# Designing a minibinder for a CADD family protein

The target is a CADD family putative folate metabolism protein from Rickettsiales.

Target sequence: MQNFISTLFQKIKPFHLLKHPFYNKWSNGELNKEVLKEYSKQYFHHVEAFPRCISSIHSNCNELENRQVLLGNLIEEEDKENSHPDLWLKFSNGLGVDSKDVKSVKLNQETKDLIDEFLNIARSSYAKGLGSLYAYEYQIPEVAKSKIMGLSKFYGINDEETIKFFNVHINADEWHSEECLGLLKKLNSKKDQEDAIEGAHELSKLMWNFLTGVDKSTAHIQ

Starting binder: SMADDLEKLYKKMKAQGSPPAHDFKNVLRKVKGAKSYEDLKRYGKWLLKIFKNYKNADEDEKKELKKILKKYLGEDFEKILKEVLQ

Here is the predicted structure of the unmutated complex.
């Protein structure tokens, strides 16, 4: 049990998003605002696709009580009044990017890979999907806090509407990751535990590579 | 019940446009489906964290939340509050 979770953390630690040069530049106010706009356009498509990953993991979950945990996460992501894709659009709009331009942006290959491969992982097995979900969610409260601080300190962006996505994810991913960890701890077969570690590791690399893709596609602006 | 008292607080928060209201609603849904006292303790902790995470959270609303949680969680409320403030 503890050895399995410890091994999972060892695999994803090298790819913790706050170690990425992109987020280092964000935290130090070193990103050109046009780079932030491009990031916001690319990331939208991950945000839009993410609920389908949860739905796929939910579909593979045999135990009703465990499946209800995933359903709760899905309901929050697709909240009728404040869906998370819509909250992200409000962030993009706060940067001065029209929603039409967000939805129509040409996706970097790394963005396509993140979306397609996260879905493939989520559909593959319950254990692998669950590991990937945890690898994403556990770090989001810390990342969201860092984003809010950088936006306020270096870009003068601190209005509630524009940063609402981040505030929601500071809170929601606290309980989402706690709940997901609880589900991971119920995995008792070696195969399931290995699958979860592999899913977590693969997803952490996909998220890292997404940020590298944004850095590469915007190098001419910076 | 804890759910009923929290519902009343939520309605006040929503009417005031309080920034934590959205996150509070999501945890309140969990409270309404709680199956155990241990669940209620966990959800109470999350509600306290929500208020901690908002710089502009209303102090009267926070005070009312603490009063509700103390009423239903008793001595466990004090332990949970310490954990949140660490």

All structures and binding changes described here are computed predictions, unconfirmed by measurement.

## Helix 3 and the target's Trp175

Candidate 1 combines lysine 8 to glutamate, tryptophan 46 to arginine, lysine 49 to glutamate and tyrosine 54 to histidine. These edits may render the binder far less potent than the baseline, the best design so far (here the starting binder). No reliable bound arrangement emerges. Binder Lys49 ordinarily forms a salt bridge with target Glu174, which a glutamate could repel, but no single edit can be blamed.

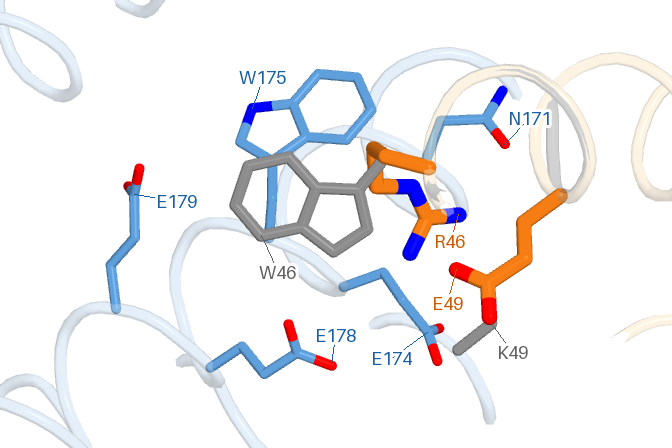
Tryptophan 46 to arginine and lysine 49 to glutamate, overlaid on the baseline pose near target Glu174, Trp175 and Glu178, with old side chains gray, new ones orange and target residues blue. Only one of the repeated predictions is pictured each time, with dashes for its possible hydrogen bonds; the text goes by what most predictions agree on, which may be fewer bonds.

Candidate 2 makes tryptophan 46 to arginine alone. One would expect it to bind more weakly than the baseline. The tryptophan, on helix 3, lies against target Trp175 and hydrogen-bonds to Glu178. Arginine keeps only the Trp175 contact, and although binder Tyr43 now reaches that ring, Val27 and Ile50 lose it. The large aromatic probably organizes this hydrophobic cluster.

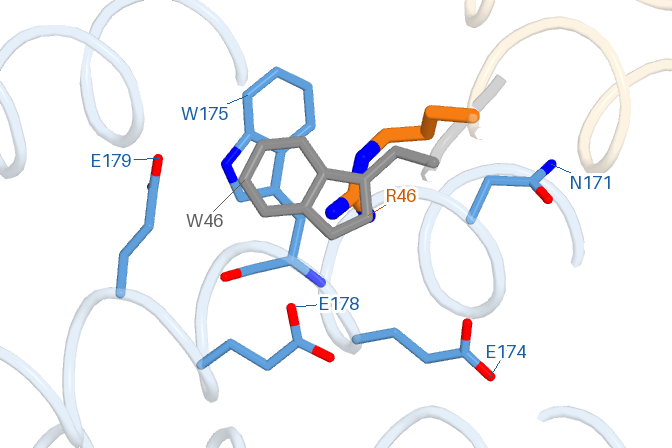
Tryptophan 46 to arginine, beside target Trp175 and Glu178.

## Along helix 2 and its neighbouring helix

Candidate 3 changes lysine 25 to valine. Once this edit is in the sequence, predicted affinity is lower. The lysine pairs with target Asp79, something a short, uncharged valine cannot do. The variant cannot be placed reliably, so that explanation is an inference.

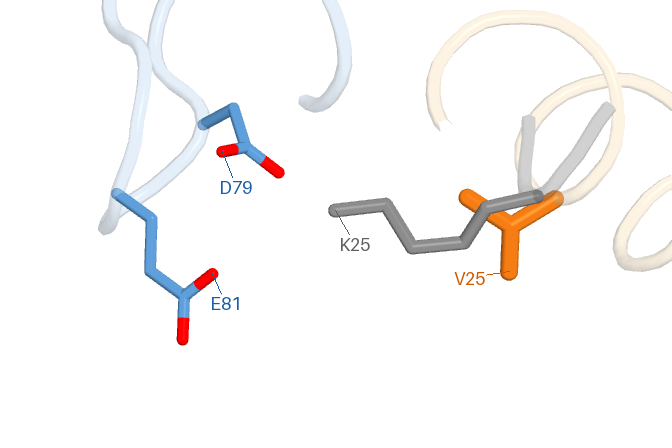
Lysine 25 to valine, near target Asp79 and Glu81.

Candidate 4, arginine 29 to leucine, may render the binder much less potent than the baseline. The arginine makes a salt bridge with target Glu76. Leucine offers neither charge nor hydrogen bonds to this acidic surface, which may be why no convincing complex appears.

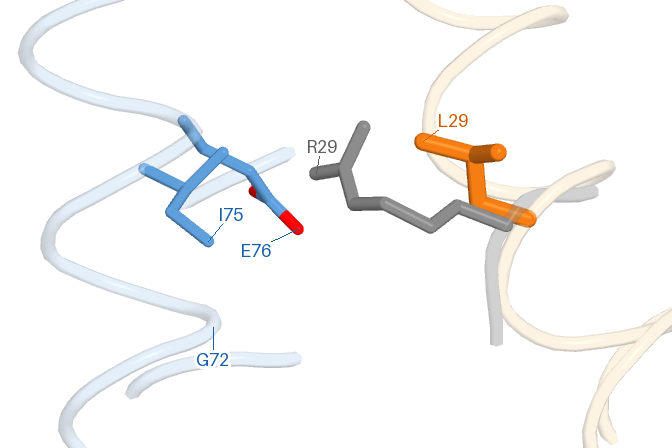
Arginine 29 to leucine, near target Gly72, Ile75 and Glu76.

Candidate 5 changes valine 27 to isoleucine. One would expect it to bind about as tightly as the baseline. Both branched side chains rest on target Trp175, though binder Arg29 loses its bridge to target Glu76 in the variant. The extra carbon brings no evident net benefit, and valine stays.

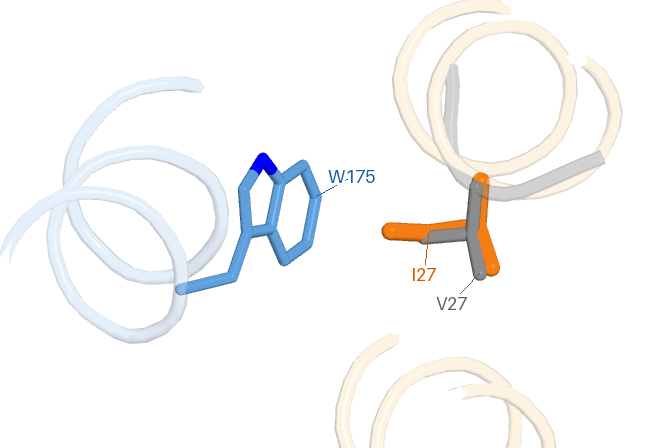
Valine 27 to isoleucine, beside target Trp175.

Candidate 6 changes asparagine 53 to glutamine, and affinity is predicted to fall. From helix 3, the asparagine touches target Ile170 and hydrogen-bonds to Asn171. Glutamine carries the same amide one carbon farther out and may overshoot that partner, though its placement is uncertain.

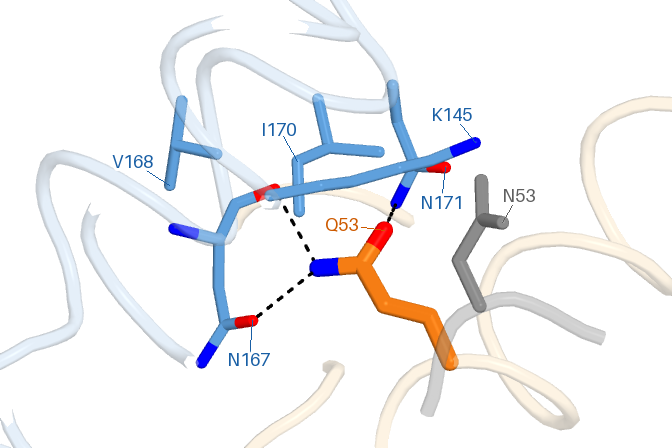
Asparagine 53 to glutamine, near target Ile170 and Asn171.

Candidate 7, aspartate 23 to alanine, may render the binder far less potent. The aspartate hydrogen-bonds to target Asn171 from helix 2. Alanine has no polar group to do this, and the variant finds no dependable binding position, suggesting that the bond helps anchor the helix.

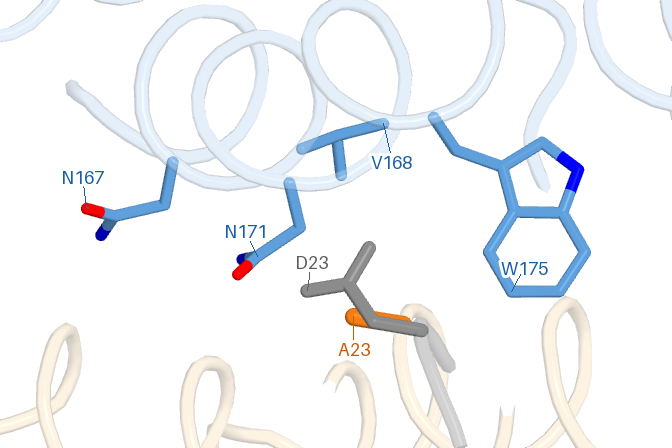
Aspartate 23 to alanine, near target Val168, Asn171 and Trp175.

Candidate 8 changes asparagine 26 to arginine. One would expect much weaker binding than the baseline's. The asparagine sits against target Glu76, so a positive charge looks attractive, yet no credible complex results. Perhaps arginine is too long for the space: a suitable charge also has to fit.

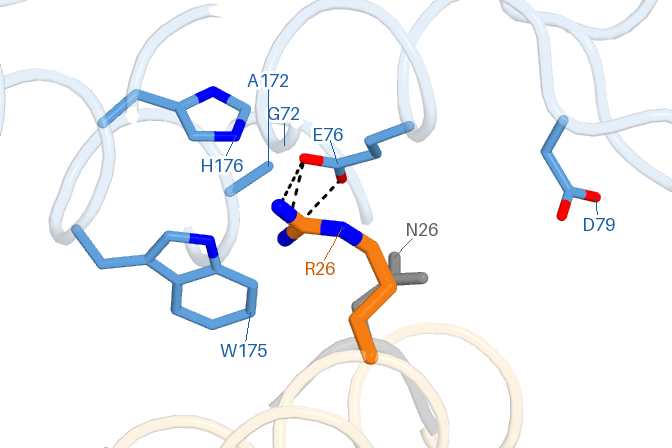
Asparagine 26 to arginine, near target Glu76, Asp79 and Trp175.

Candidate 9 changes histidine 22 to glutamine, and predicted affinity is higher. Histidine touches target Asp79, Asn82 and Val168 without hydrogen-bonding to them. Glutamine stays against Val168 and hydrogen-bonds to Asp79 and Asn82, while binder Asn26 gains contact with target Trp175. The flexible amide seems better able to meet these polar partners. This candidate becomes the baseline.

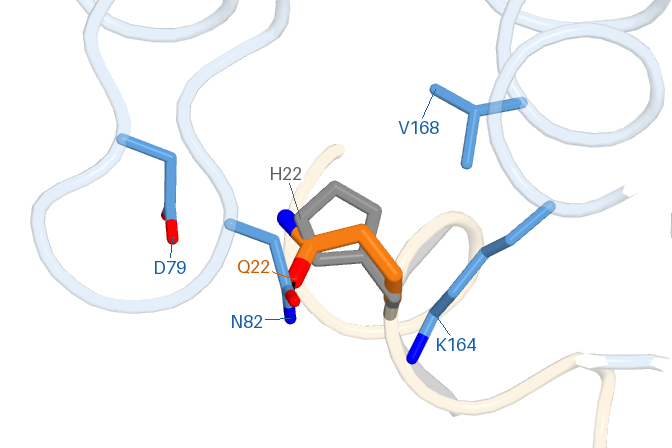
Histidine 22 to glutamine, beside target Asp79, Asn82 and Val168.

## The loop at position 54 and the two binding helices

Candidate 10, tyrosine 54 to histidine, may render the binder less potent than the new baseline. Either ring reaches target Asn167 from this loop. With histidine, however, binder Gln22 loses its bond to target Asp79, and binder Asn26 leaves target Trp175. The smaller ring may subtly alter how the whole binder sits.

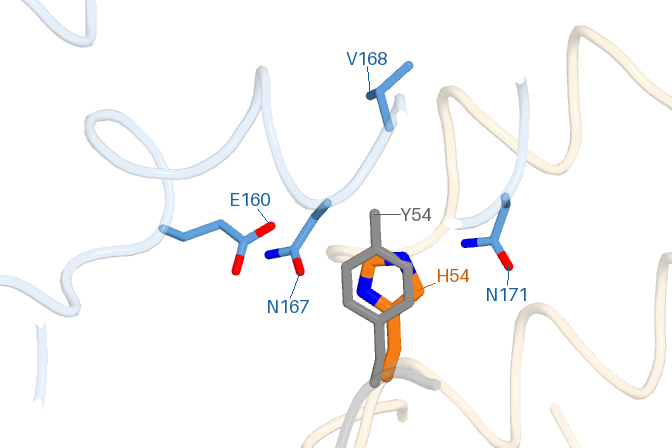
Tyrosine 54 to histidine, near target Glu160 and Asn167.

Candidate 11 changes arginine 29 to phenylalanine. One would expect it to bind more weakly. In this baseline the arginine touches target Ile75, hydrogen-bonds to the Gly72 backbone and pairs with Glu76. Phenylalanine retains only the Ile75 contact. As with leucine, hydrophobic bulk appears a poor substitute for arginine's charged tip.

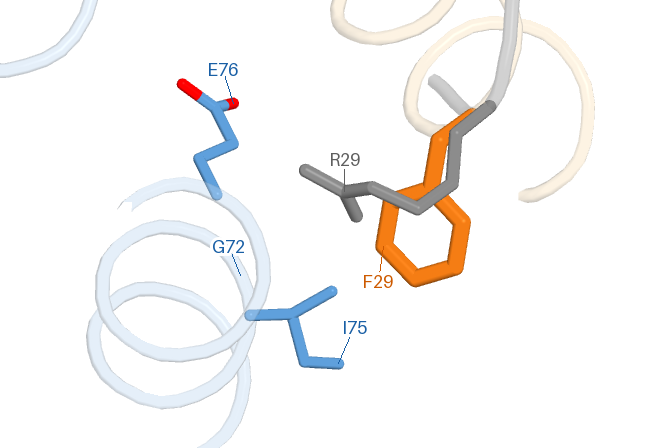
Arginine 29 to phenylalanine, beside target Gly72, Ile75 and Glu76.

Candidate 12 combines glutamine 22 to isoleucine, aspartate 23 to leucine, asparagine 26 to methionine and tryptophan 46 to tyrosine. With these in place, predicted affinity is far lower, and the complex is unresolved. The hydrophobic replacements on helix 2 cannot hydrogen-bond to target Asp79, Asn82 or Asn171. That is a plausible cause, though no edit is isolated.

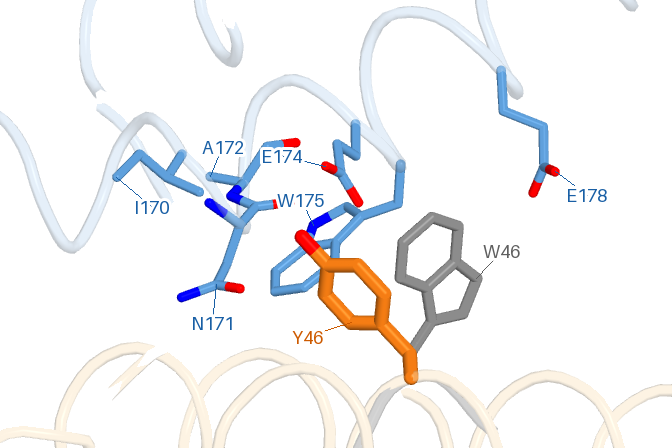
Tryptophan 46 to tyrosine, overlaid on the baseline pose near target Glu174, Trp175 and Glu178.

Candidate 13 makes tryptophan 46 to arginine, now alongside Gln22. The edit may render the binder less potent here too. Arginine still touches target Trp175 and adds a salt bridge to Glu174. Binder Tyr43 again reaches Trp175, but Asn26 and Ile50 lose it, and binder Lys30 loses its bridge to target Glu76. The new ion pair apparently cannot offset the disturbance.

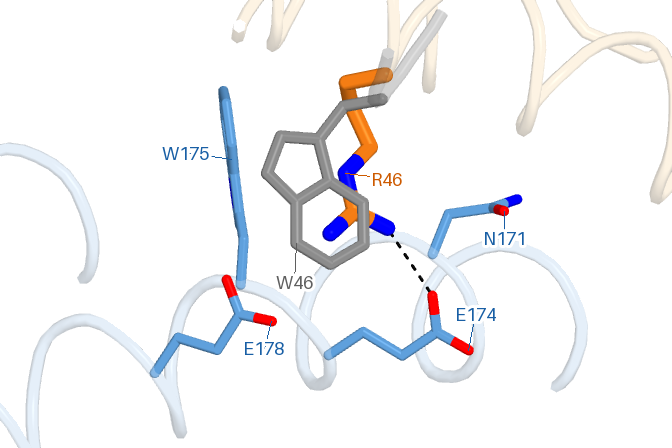
Tryptophan 46 to arginine, beside target Glu174 and Trp175.

Candidate 14 combines lysine 8 to glutamate, proline 19 to glutamate, tryptophan 46 to tyrosine and lysine 62 to tyrosine. One would expect weaker binding than the baseline's. Tyr46 touches target Trp175 and hydrogen-bonds to Glu178, while binder positions 8 and 62 make no lasting target contact. Glu19 puts a negative charge beside target Glu160, where proline was neutral. Repulsion is a reasonable suspect, but the edits cannot be separated.

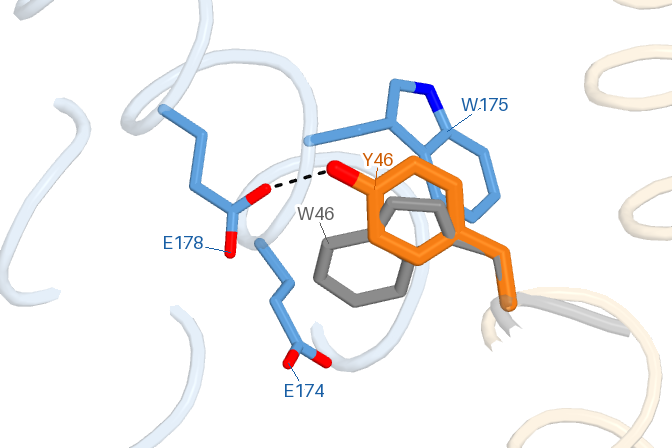
Tryptophan 46 to tyrosine, beside target Trp175 and Glu178.

Candidate 15 combines glutamine 22 to lysine, aspartate 23 to leucine, lysine 30 to arginine and arginine 42 to asparagine. Predicted affinity drops sharply, with no trustworthy bound structure. Binder Arg42 only grazes target Glu178, and position 30 keeps its charge. Suspicion therefore falls, without proof, on replacing the hydrogen-bonding residues at 22 and 23.

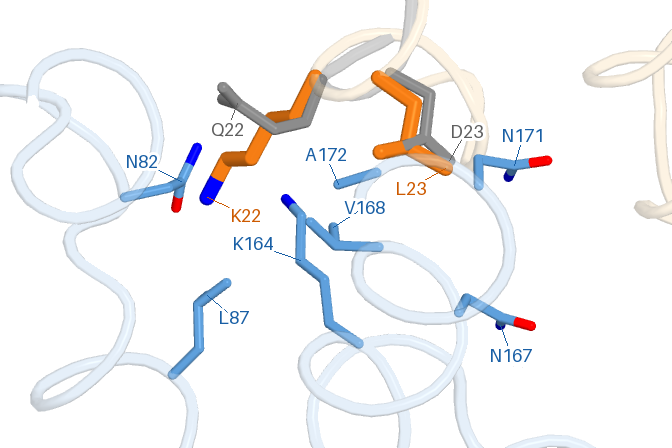
Glutamine 22 to lysine and aspartate 23 to leucine, overlaid on the baseline pose near target Asn82, Val168 and Asn171.

Candidate 16, tyrosine 54 to asparagine, may render the binder less potent. Asparagine gives up the contact with target Asn167 and merely brushes Glu160. Binder Asn26 also leaves target Trp175, although binder Asp23 gains contacts there and at target Val168. Together with the histidine variant, this suggests that tyrosine's size helps seat the binder.

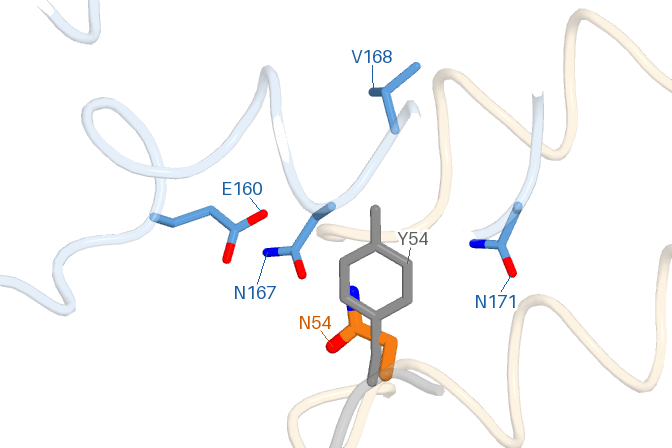
Tyrosine 54 to asparagine, near target Glu160 and Asn167.

## Helix 2 from the target's Asn171 to Glu76

Candidate 17 changes aspartate 23 to asparagine. One would expect it to bind more tightly than the baseline. Asparagine keeps the hydrogen bond to target Asn171, adds one to the Val168 backbone, and nestles against Val168 and Trp175, which binder Asn26 no longer touches. Unlike charged aspartate, an amide can donate to a backbone carbonyl, and it probably tolerates burial better. The edit is carried forward.

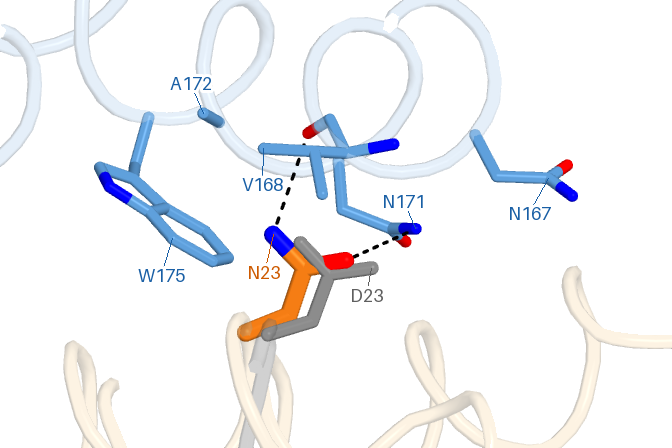
Aspartate 23 to asparagine, beside target Val168, Asn171 and Trp175.

Candidate 18 combines asparagine 26 to aspartate, lysine 30 to arginine, glutamate 61 to glutamine and lysine 62 to tyrosine. Once these are in the sequence, predicted affinity is higher, and all are kept. In the baseline, Lys30 touches target Trp175 and pairs with Glu179. Arginine leaves the ring but bridges both Glu76 and Glu179. Asp26 still touches target Glu76, now with an unfavorable-looking charge near that residue and Asp79. Binder positions 61 and 62, on helix 4, have no steady target contact. Arginine's broad charged tip is a plausible source of the gain, but no variant isolates it.

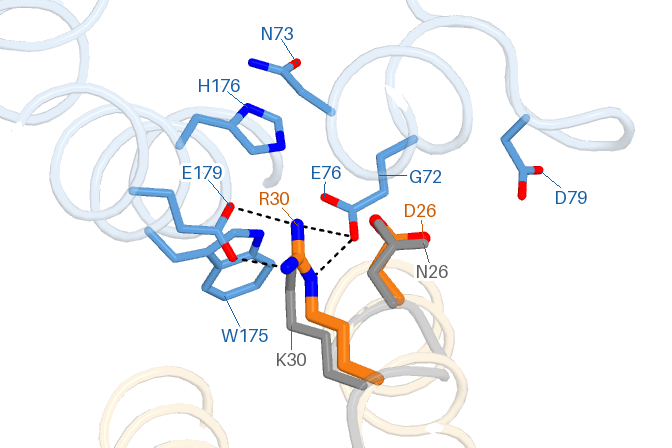
Lysine 30 to arginine and asparagine 26 to aspartate, near target Glu76, Asp79 and Glu179.

## What the target wants from a binder

Candidate 18 is the best design overall, with a confidently modelled interface and far stronger predicted binding than the start. It carries Gln22, Asn23, Asp26, Arg30, Gln61 and Tyr62.

Final binder: SMADDLEKLYKKMKAQGSPPAQNFKDVLRRVKGAKSYEDLKRYGKWLLKIFKNYKNADEDQYKELKKILKKYLGEDFEKILKEVLQ

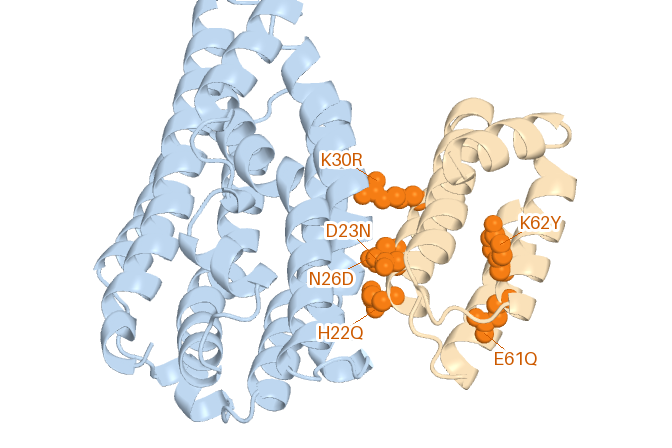
The final complex, with the target pale blue, the binder pale orange and side chains that differ from the start as orange spheres.

The predictions favor amides at particular lengths: binder Gln22 for target Asp79 and Asn82, binder Asn23 for target Asn171 and the Val168 backbone, and binder Asn53 for target Asn171. Around target Trp175 they favor a hydrophobic cluster of binder Trp46, Ile50 and valine or isoleucine at 27. Binder Tyr54 is preferred to smaller residues beside target Asn167.

The target's acidic Glu76, Asp79, Glu81 and Glu179 are best met by positive side chains at binder positions 25, 29 and 30. Position 26 seems to need a short side chain, although aspartate's own contribution is unknown.

The predictions argue against hydrophobic replacements at 23, 25 and 29, arginine at 26 or 46, and a longer amide at 53. Negative charges facing target Glu160 or Glu174 are also suspect, though they appear only in combined edits.